# Recognition of an MpsC domain by a nanobody

A largely helical protein surface poses a mixed chemical problem. At this site, leucine, valine and phenylalanine side chains lie among glutamates and stretches of exposed backbone, and a partner that covers the nonpolar groups also displaces water from their polar neighbours. The target is the MpsC domain-containing protein of the Na+-translocating membrane potential-generating system from Aneurinibacillus migulanus, and the binder is a 120-residue nanobody.

Target sequence: MDSALLKYDNLFKRRVTQLYNSVNQEMYGVGVRKQQIDVLEDKIVIYGEHKRVPGLTFLQGKFDDLTVHVHAALIKEFKSRLKEQMEKNFGLKVFAILKDYDPETELAVTVIHFESQ

Starting nanobody: EVQLVESGGGLVQAGGSLRLSCAASGFKYSPIVVTWYRQAPGKEREWVAAITRGGTTFYADSVKGRFTISRDNSKNTVYLQMNSLKPEDTAVYYCNVLGVPRGGRAGDYWGQGTQVTVSS

Here is the predicted structure of the unmutated complex.
Amino acid sequence: MDSALLKYDNLFKRRVTQLYNSVNQEMYGVGVRKQQIDVLEDKIVIYGEHKRVPGLTFLQGKFDDLTVHVHAALIKEFKSRLKEQMEKNFGLKVFAILKDYDPETELAVTVIHFESQ
Amino acid sequence: EVQLVESGGGLVQAGGSLRLSCAASGFKYSPIVVTWYRQAPGKEREWVAAITRGGTTFYADSVKGRFTISRDNSKNTVYLQMNSLKPEDTAVYYCNVLGVPRGGRAGDYWGQGTQVTVSS
């Protein structure tokens, strides 16, 4: 019932958009462009574009292993922060966040899975 | 204005210890990634240790078990504890911050470096 009441609320979508962008800026230092959100019964799908994390390009080539591991750690940390903020701000019980980013196209997708009551 | 201040370098005997600090100011958030690099005369600059904002750490094989990187987010300061120092550790140590300056764009920022000299 609670998730059904929030499912199509434009205020909810706006708040999720603002929260996602805030976490992305905090964790990666970049804003998100062309954001779109789909809210489903038990998940939220966030589409967007954002610039590649700057500065890690200095590590490219000679330090490829460090770059890969740092990016993986940053994604894990992003998911943890986003889960915390979603639960705090919306009372959702988030059990998984899936995130992928294609640096060539700068496209990102995030799927937030939460438990239905 | 972005400012990075490295400190803690000096002259130490082999087997000794030093603690380096990198204090960051002028950033909107705590640094995203802080990486210590070092450069000895005539050699290429090499990474030594890195730490993410969330506390995940990485070490080059040459320093694993001897060096420890840590951070205090409340002070925007990152430390490099260097134990069991060897003459091969002699270098200028540089702090690199991947961060977001106030009113600016995210990027890499470098300190001026601090000299570490390990004598036999």

All structures and outcomes here come from computation, not measurement. Residues are numbered sequentially along each chain, without an antibody numbering scheme.

In the starting model, the binder's CDR1 lies against target E26, Y28, V70 and L74. Its CDR2 hydrogen-bonds to target E77, its CDR3 covers target G29 and P54 to L56, and its framework aromatics meet target F58, F63 and L66. Each variant is made from the working design, the best one so far, and every replacement is in the binder.

1. For V100→T + D108→N, predicted binding moves upward. Binder D108 only rests against target G55, whereas N108 also hydrogen-bonds to its backbone. T100 makes less contact with target G29 than valine does, and binder Y37 leaves target F58. A neutral amide plausibly costs less to bury here than a carboxylate, although the two replacements are not tested apart. Both are carried forward.

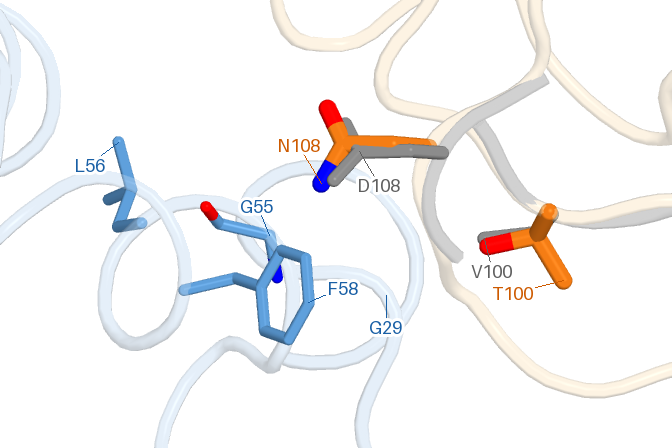
D108→N and V100→T near target G29, G55, L56 and F58, with old side chains in gray, new ones in orange and target residues in blue. These views use one predicted model apiece and draw its polar contacts as dashes; the text counts only contacts that most of the models share.

2. Introduced into the working design, Y29→T + V33→I + N108→D loosens predicted binding. Binder T29 loses the tyrosine's contact with target E26, position 33 shifts from target L74 to V70, and D108 gives up the hydrogen bond to target G55. Binder I32, R53 and L98 each shed a contact too. The missing ring and restored charge are both plausible costs, and the variant is set aside.

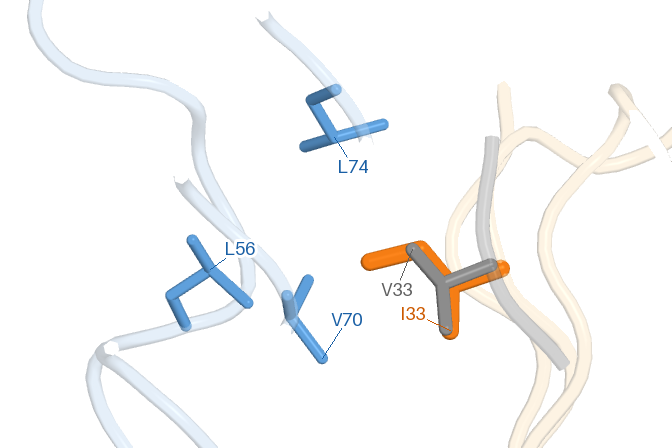
V33→I beside target L56, V70 and L74.

3. Applied to the working design, V33→I + R53→I + L98→S is predicted to favor binding. Binder I33 keeps target L74 and adds G55 and V70. I53 retains target M27 but gives up the arginine's hydrogen bond to the E26 backbone. S98 exchanges leucine's contacts with target G55 and L56 for a hydrogen bond to the G55 backbone, while binder N108 moves its own bond to target P54. Fuller nonpolar contact and a compact backbone partner may both contribute. All three replacements are kept.

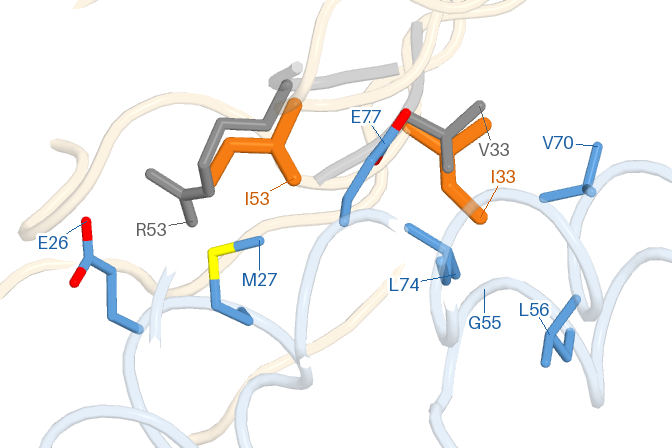
R53→I and V33→I among target E26, M27, G55, V70 and L74.

4. The binder with Y29→L + A50→F + T52→N + G107→V is a far weaker predicted partner than the working design. No reliable bound arrangement emerges, so only the old contacts offer clues. Binder Y29 lies on target Q25 and E26, and T52 touches target L74 while hydrogen-bonding to E77. A50 and G107 just graze target L66 and P54, respectively, and may lack room to grow. None of the replacements is retained.

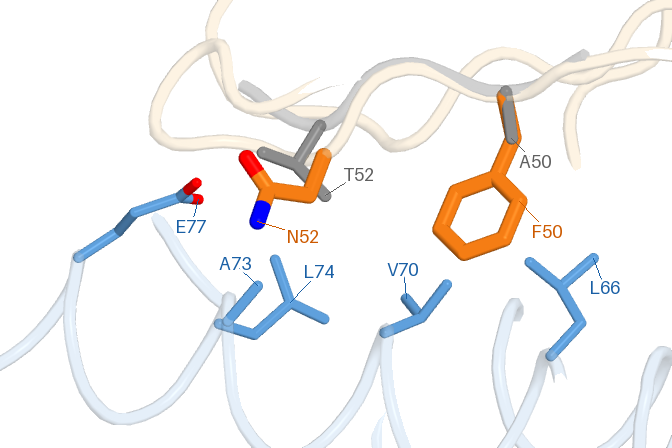
T52→N and A50→F near target L66, L74 and E77, with the variant laid onto the earlier design's pose.

5. With T52→D + G54→S, predicted binding suffers greatly. The model again cannot place the binder with confidence. In the working design, which stays unchanged, both T52 and the backbone of G54 hydrogen-bond to target E77. Aspartate would bring a negative charge to that carboxylate, and serine may disturb a turn that relies on glycine's flexibility.

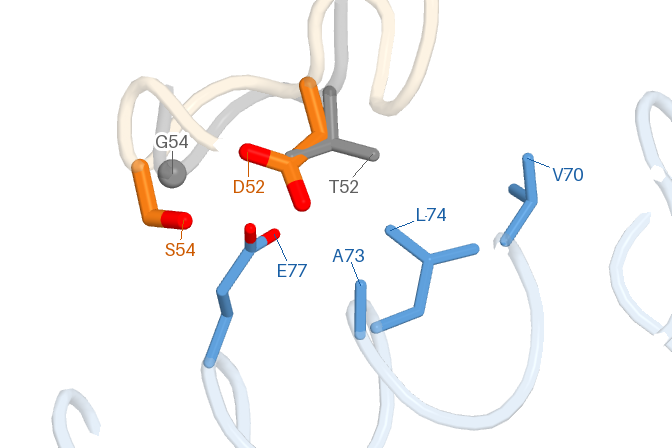
T52→D and G54→S near target A73, L74 and E77, superimposed on the earlier design's pose.

6. For I53→M + G54→K, predicted binding moves sharply downward. Binder M53 meets target M27 just as isoleucine does. K54 touches target M27 and E77, but the backbone hydrogen bond to E77 is gone and the lysine's charge sits near target R81. Binder I32 and I33 also lose target L74. These changes point toward the lysine without isolating it, and the pair is dropped.

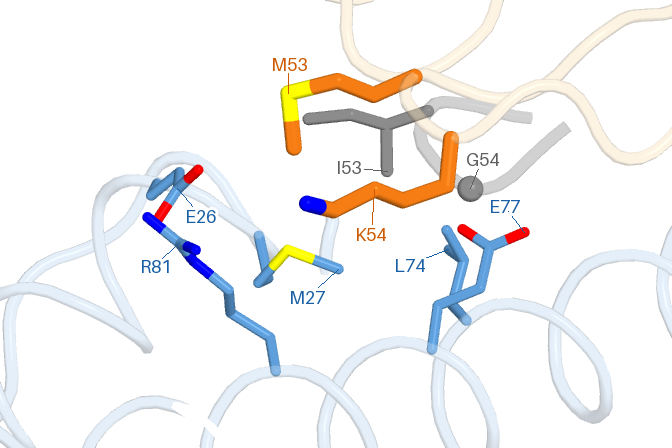
I53→M and G54→K beside target M27, E77 and R81.

7. Built into the working design, N96→A + N108→S weakens modelled binding. Binder N96 brushes target F58, while A96 has no lasting contact. S108 stays against target F58 but loses the hydrogen bond to the P54 backbone, and binder A106 leaves target G29. The smaller side chains may cover this patch less well. Neither is kept.

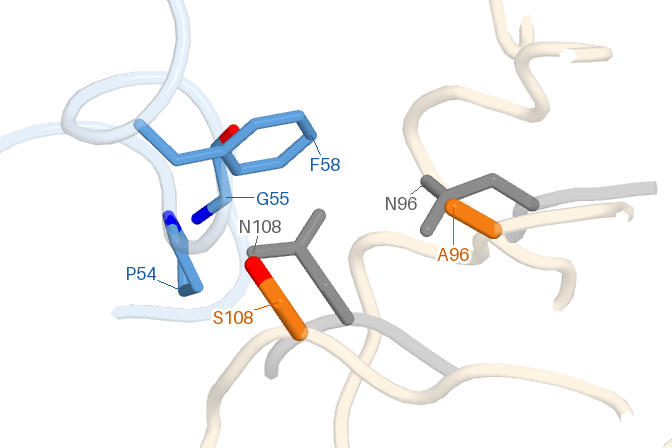
N108→S and N96→A near target P54, G55 and F58.

8. Applied to the working design, Y29→R + G54→S + S98→D + A106→L strongly disfavors predicted binding. Binder R29 only skims target Q25 and G29, in place of tyrosine's firmer contact with Q25 and E26. S54 touches target E77 without glycine's backbone bond. D98 keeps the bond to target G55 but brings a charge against nonpolar V53, and L106 moves from target G29 to V30 and P54. Binder I32 and I33 lose contacts as well. Several costs may add up, and the working design stands.

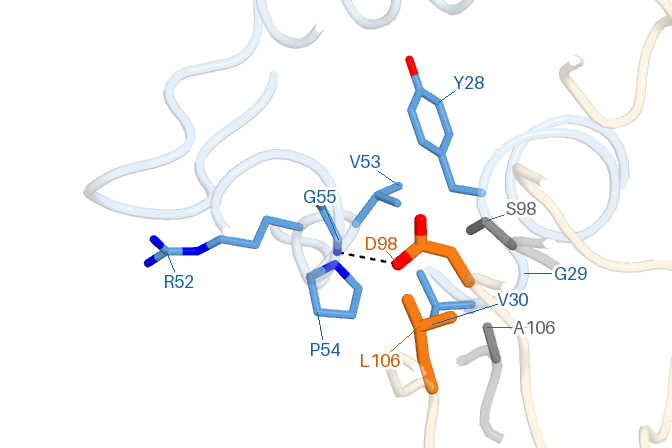
A106→L and S98→D among target G29, V30, V53, P54 and G55.

9. The binder with A50→W + G54→Y is expected to bind far more weakly than the working design. It yields no trustworthy complex. Large rings replace an alanine at the edge of target L66 and the glycine bonded to target E77, so crowding of CDR2 is a reasonable inference. Both replacements are discarded.

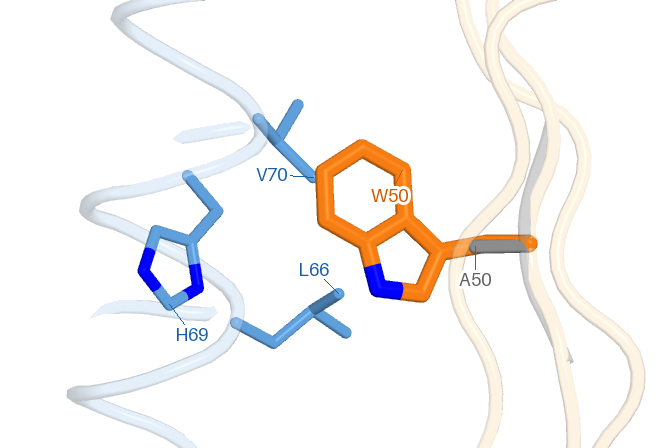
A50→W near target L66, H69 and V70, with the variant placed on the earlier design's pose.

10. With R105→D + N108→L, predicted binding improves. Binder L108 gives up asparagine's hydrogen bond to the target P54 backbone and lies against both P54 and F58. Proline and phenylalanine rings offer a hydrocarbon surface that suits leucine, which suggests that covering this patch can outweigh the bond. Position 105 has no stable target contact before or after, so contacts cannot explain any share it has in the gain. Both replacements join the working design.

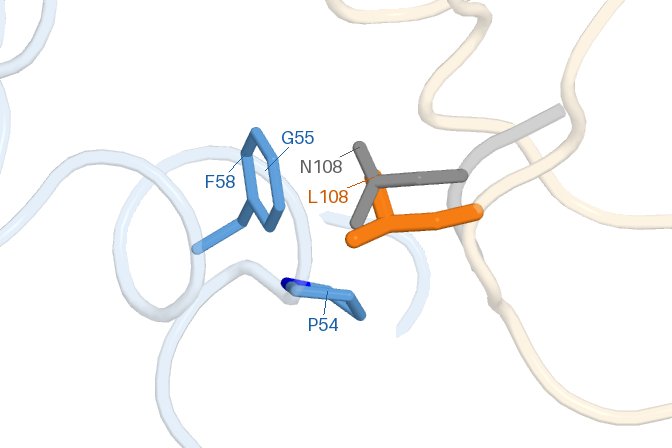
N108→L beside target P54, G55 and F58.

11. For S30→G + I32→T + P101→D + R102→S, the predicted direction of binding is upward. Binder I32 touches target M27, Y28 and L74, whereas T32 hydrogen-bonds to the M27 backbone and touches V53 and L74. Threonine's hydroxyl and methyl groups seem suited to this mixed surface. G30 only grazes target E26, and positions 101 and 102 still form no lasting contact. Elsewhere, binder Y29 and T100 gain hydrogen bonds to target Q25 and the G29 backbone, respectively, and binder I33 reaches target V53. The credit belongs to the set, which is carried forward.

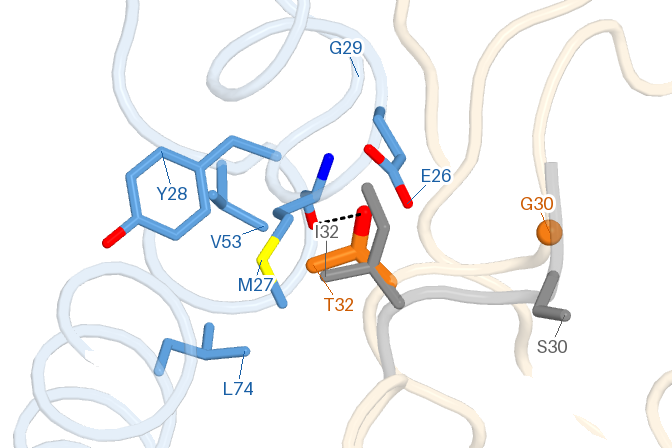
I32→T and S30→G near target E26, M27, Y28, V53 and L74.

12. Introduced into the working design, T32→F + L108→K greatly loosens computed binding. Binder F32 lies along target M27, Y28 and G29, losing threonine's backbone bond and its contacts with V53 and L74. K108 still covers target P54 and F58 but brings a charge to them, and binder W110 loses target F58. A new salt bridge between binder E44 and target K62 apparently fails to compensate, and the variant is dropped.

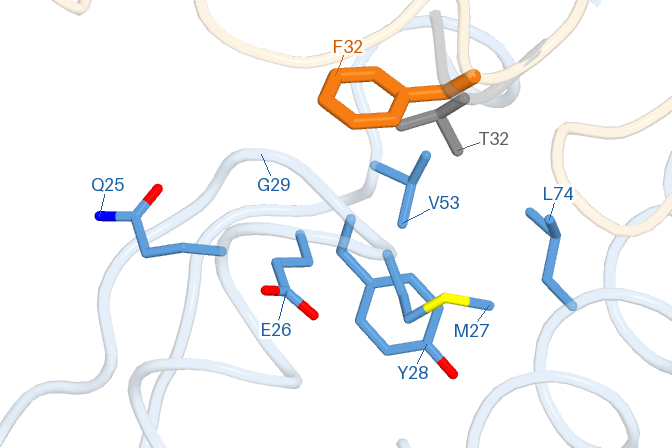
T32→F among target M27, Y28, G29, V53 and L74.

13. Applied to the working design, T32→I + I53→R is predicted to disfavor binding. Both replacements restore starting residues. Binder I32, like phenylalanine, touches target M27, Y28 and G29 without the hydrogen bond, while R53 keeps isoleucine's contact with target M27. The lost hydroxyl is the more visible cost, though a charge beside methionine may also matter. T32 and I53 remain.

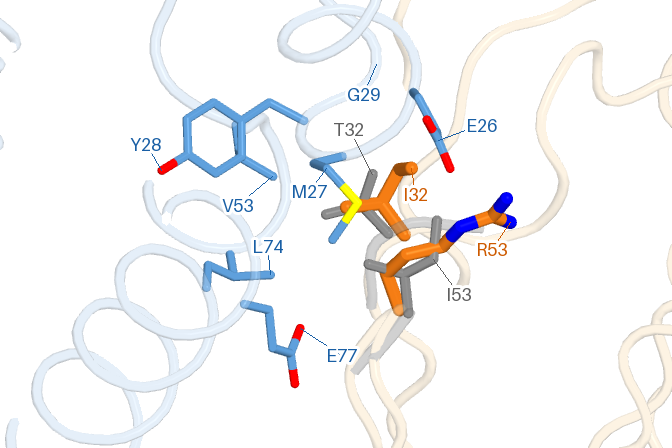
T32→I and I53→R near target M27, Y28, G29, V53 and L74.

14. The binder with T52→K + G55→A + T56→R is a much weaker predicted partner than the working design. Its position on the target is uncertain. Beforehand, binder T52 and T56 both hydrogen-bond to target E77 while resting on L74 and A73, respectively, and binder G55 lightly touches E77. Long cationic chains complement the glutamate's charge but probably cannot reproduce this close geometry. None is adopted.

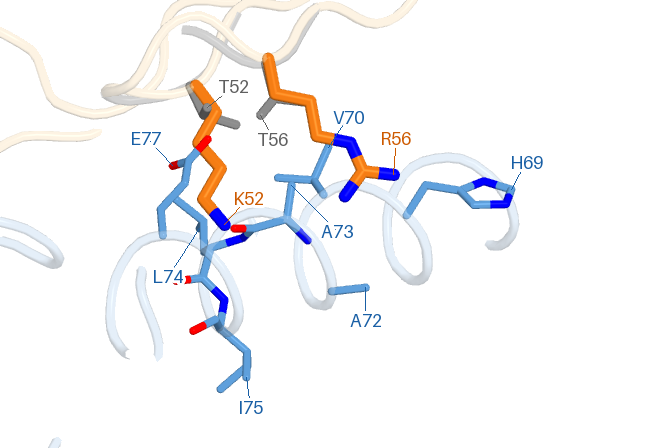
T52→K and T56→R near target A73, L74 and E77, overlaid on the earlier design's pose.

15. With G54→Y + S98→F, modelled binding suffers severely. Binder Y54 hydrogen-bonds to target E26 and spreads over M27, E77 and R81, while F98 meets target V53 and P54. However, the old hydrogen bonds to target E77 and G55 disappear, and binder T32 and I33 both lose target V53. The rings seem to gain their contacts at the expense of the surrounding fit, and the working design is unchanged.

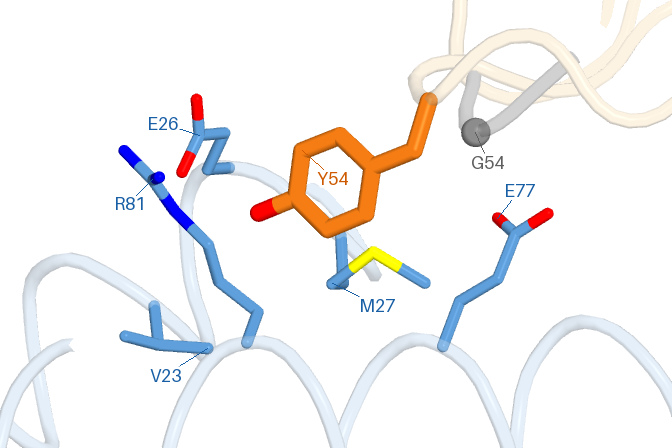
G54→Y among target E26, M27, E77 and R81.

16. For I53→Q + S98→L + T100→H, predicted binding falls steeply. There is no dependable model of the new contacts. The replacements remove binder I53, which rests on target M27, and the hydroxyls of S98 and T100, residues that bond to the target backbone at G55 and G29. Leucine at 98 is compatible with the starting complex, so its bulk alone is an incomplete explanation. The variant is set aside.

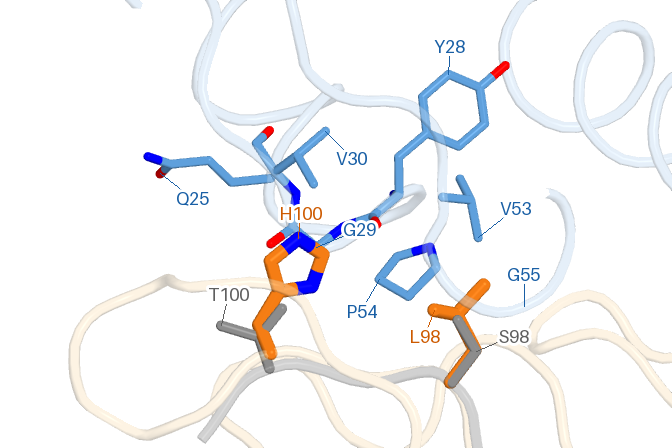
S98→L and T100→H near target G29, V53, P54 and G55, with the variant laid onto the earlier design's pose.

The best design overall is variant 11. Its interface is modelled with confidence, and it is predicted to bind far better than the starting nanobody. It carries S30→G + I32→T + V33→I + R53→I + L98→S + V100→T + P101→D + R102→S + R105→D + D108→L.

Final sequence: EVQLVESGGGLVQAGGSLRLSCAASGFKYGPTIVTWYRQAPGKEREWVAAITIGGTTFYADSVKGRFTISRDNSKNTVYLQMNSLKPEDTAVYYCNVSGTDSGGDAGLYWGQGTQVTVSS

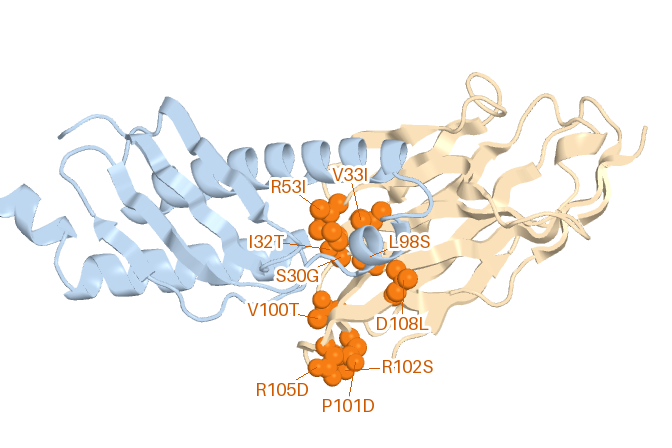
The whole final complex, with the target in pale blue, the binder in pale orange and side chains that differ from the start as orange spheres.

Against this target, the predictions favor small hydrogen-bonding residues at the polar sites. Binder T52, T56 and the backbone of G54 surround target E77, while binder T32, S98 and T100 engage the target backbone at M27, G55 and G29, respectively. Between these sites they favor aliphatic side chains: binder I33 against target V53, L56, V70 and L74, binder I53 on target M27, and binder L108 on target P54 and F58. Aromatic residues complete the interface. Binder Y29 meets target Q25 and E26, and binder Y37, W47, F58 and W110, which are never varied, cover the target from F58 to A73.

Because every variant combines replacements, the cautions for single positions are inferences. The predictions argue against any replacement of binder G54, large rings at 32, 50 or 98, and charges at 52, 56, 98 or 108. They favor a close fit that pairs the target's polar groups and covers its nonpolar ones over added bulk or simple charge matching.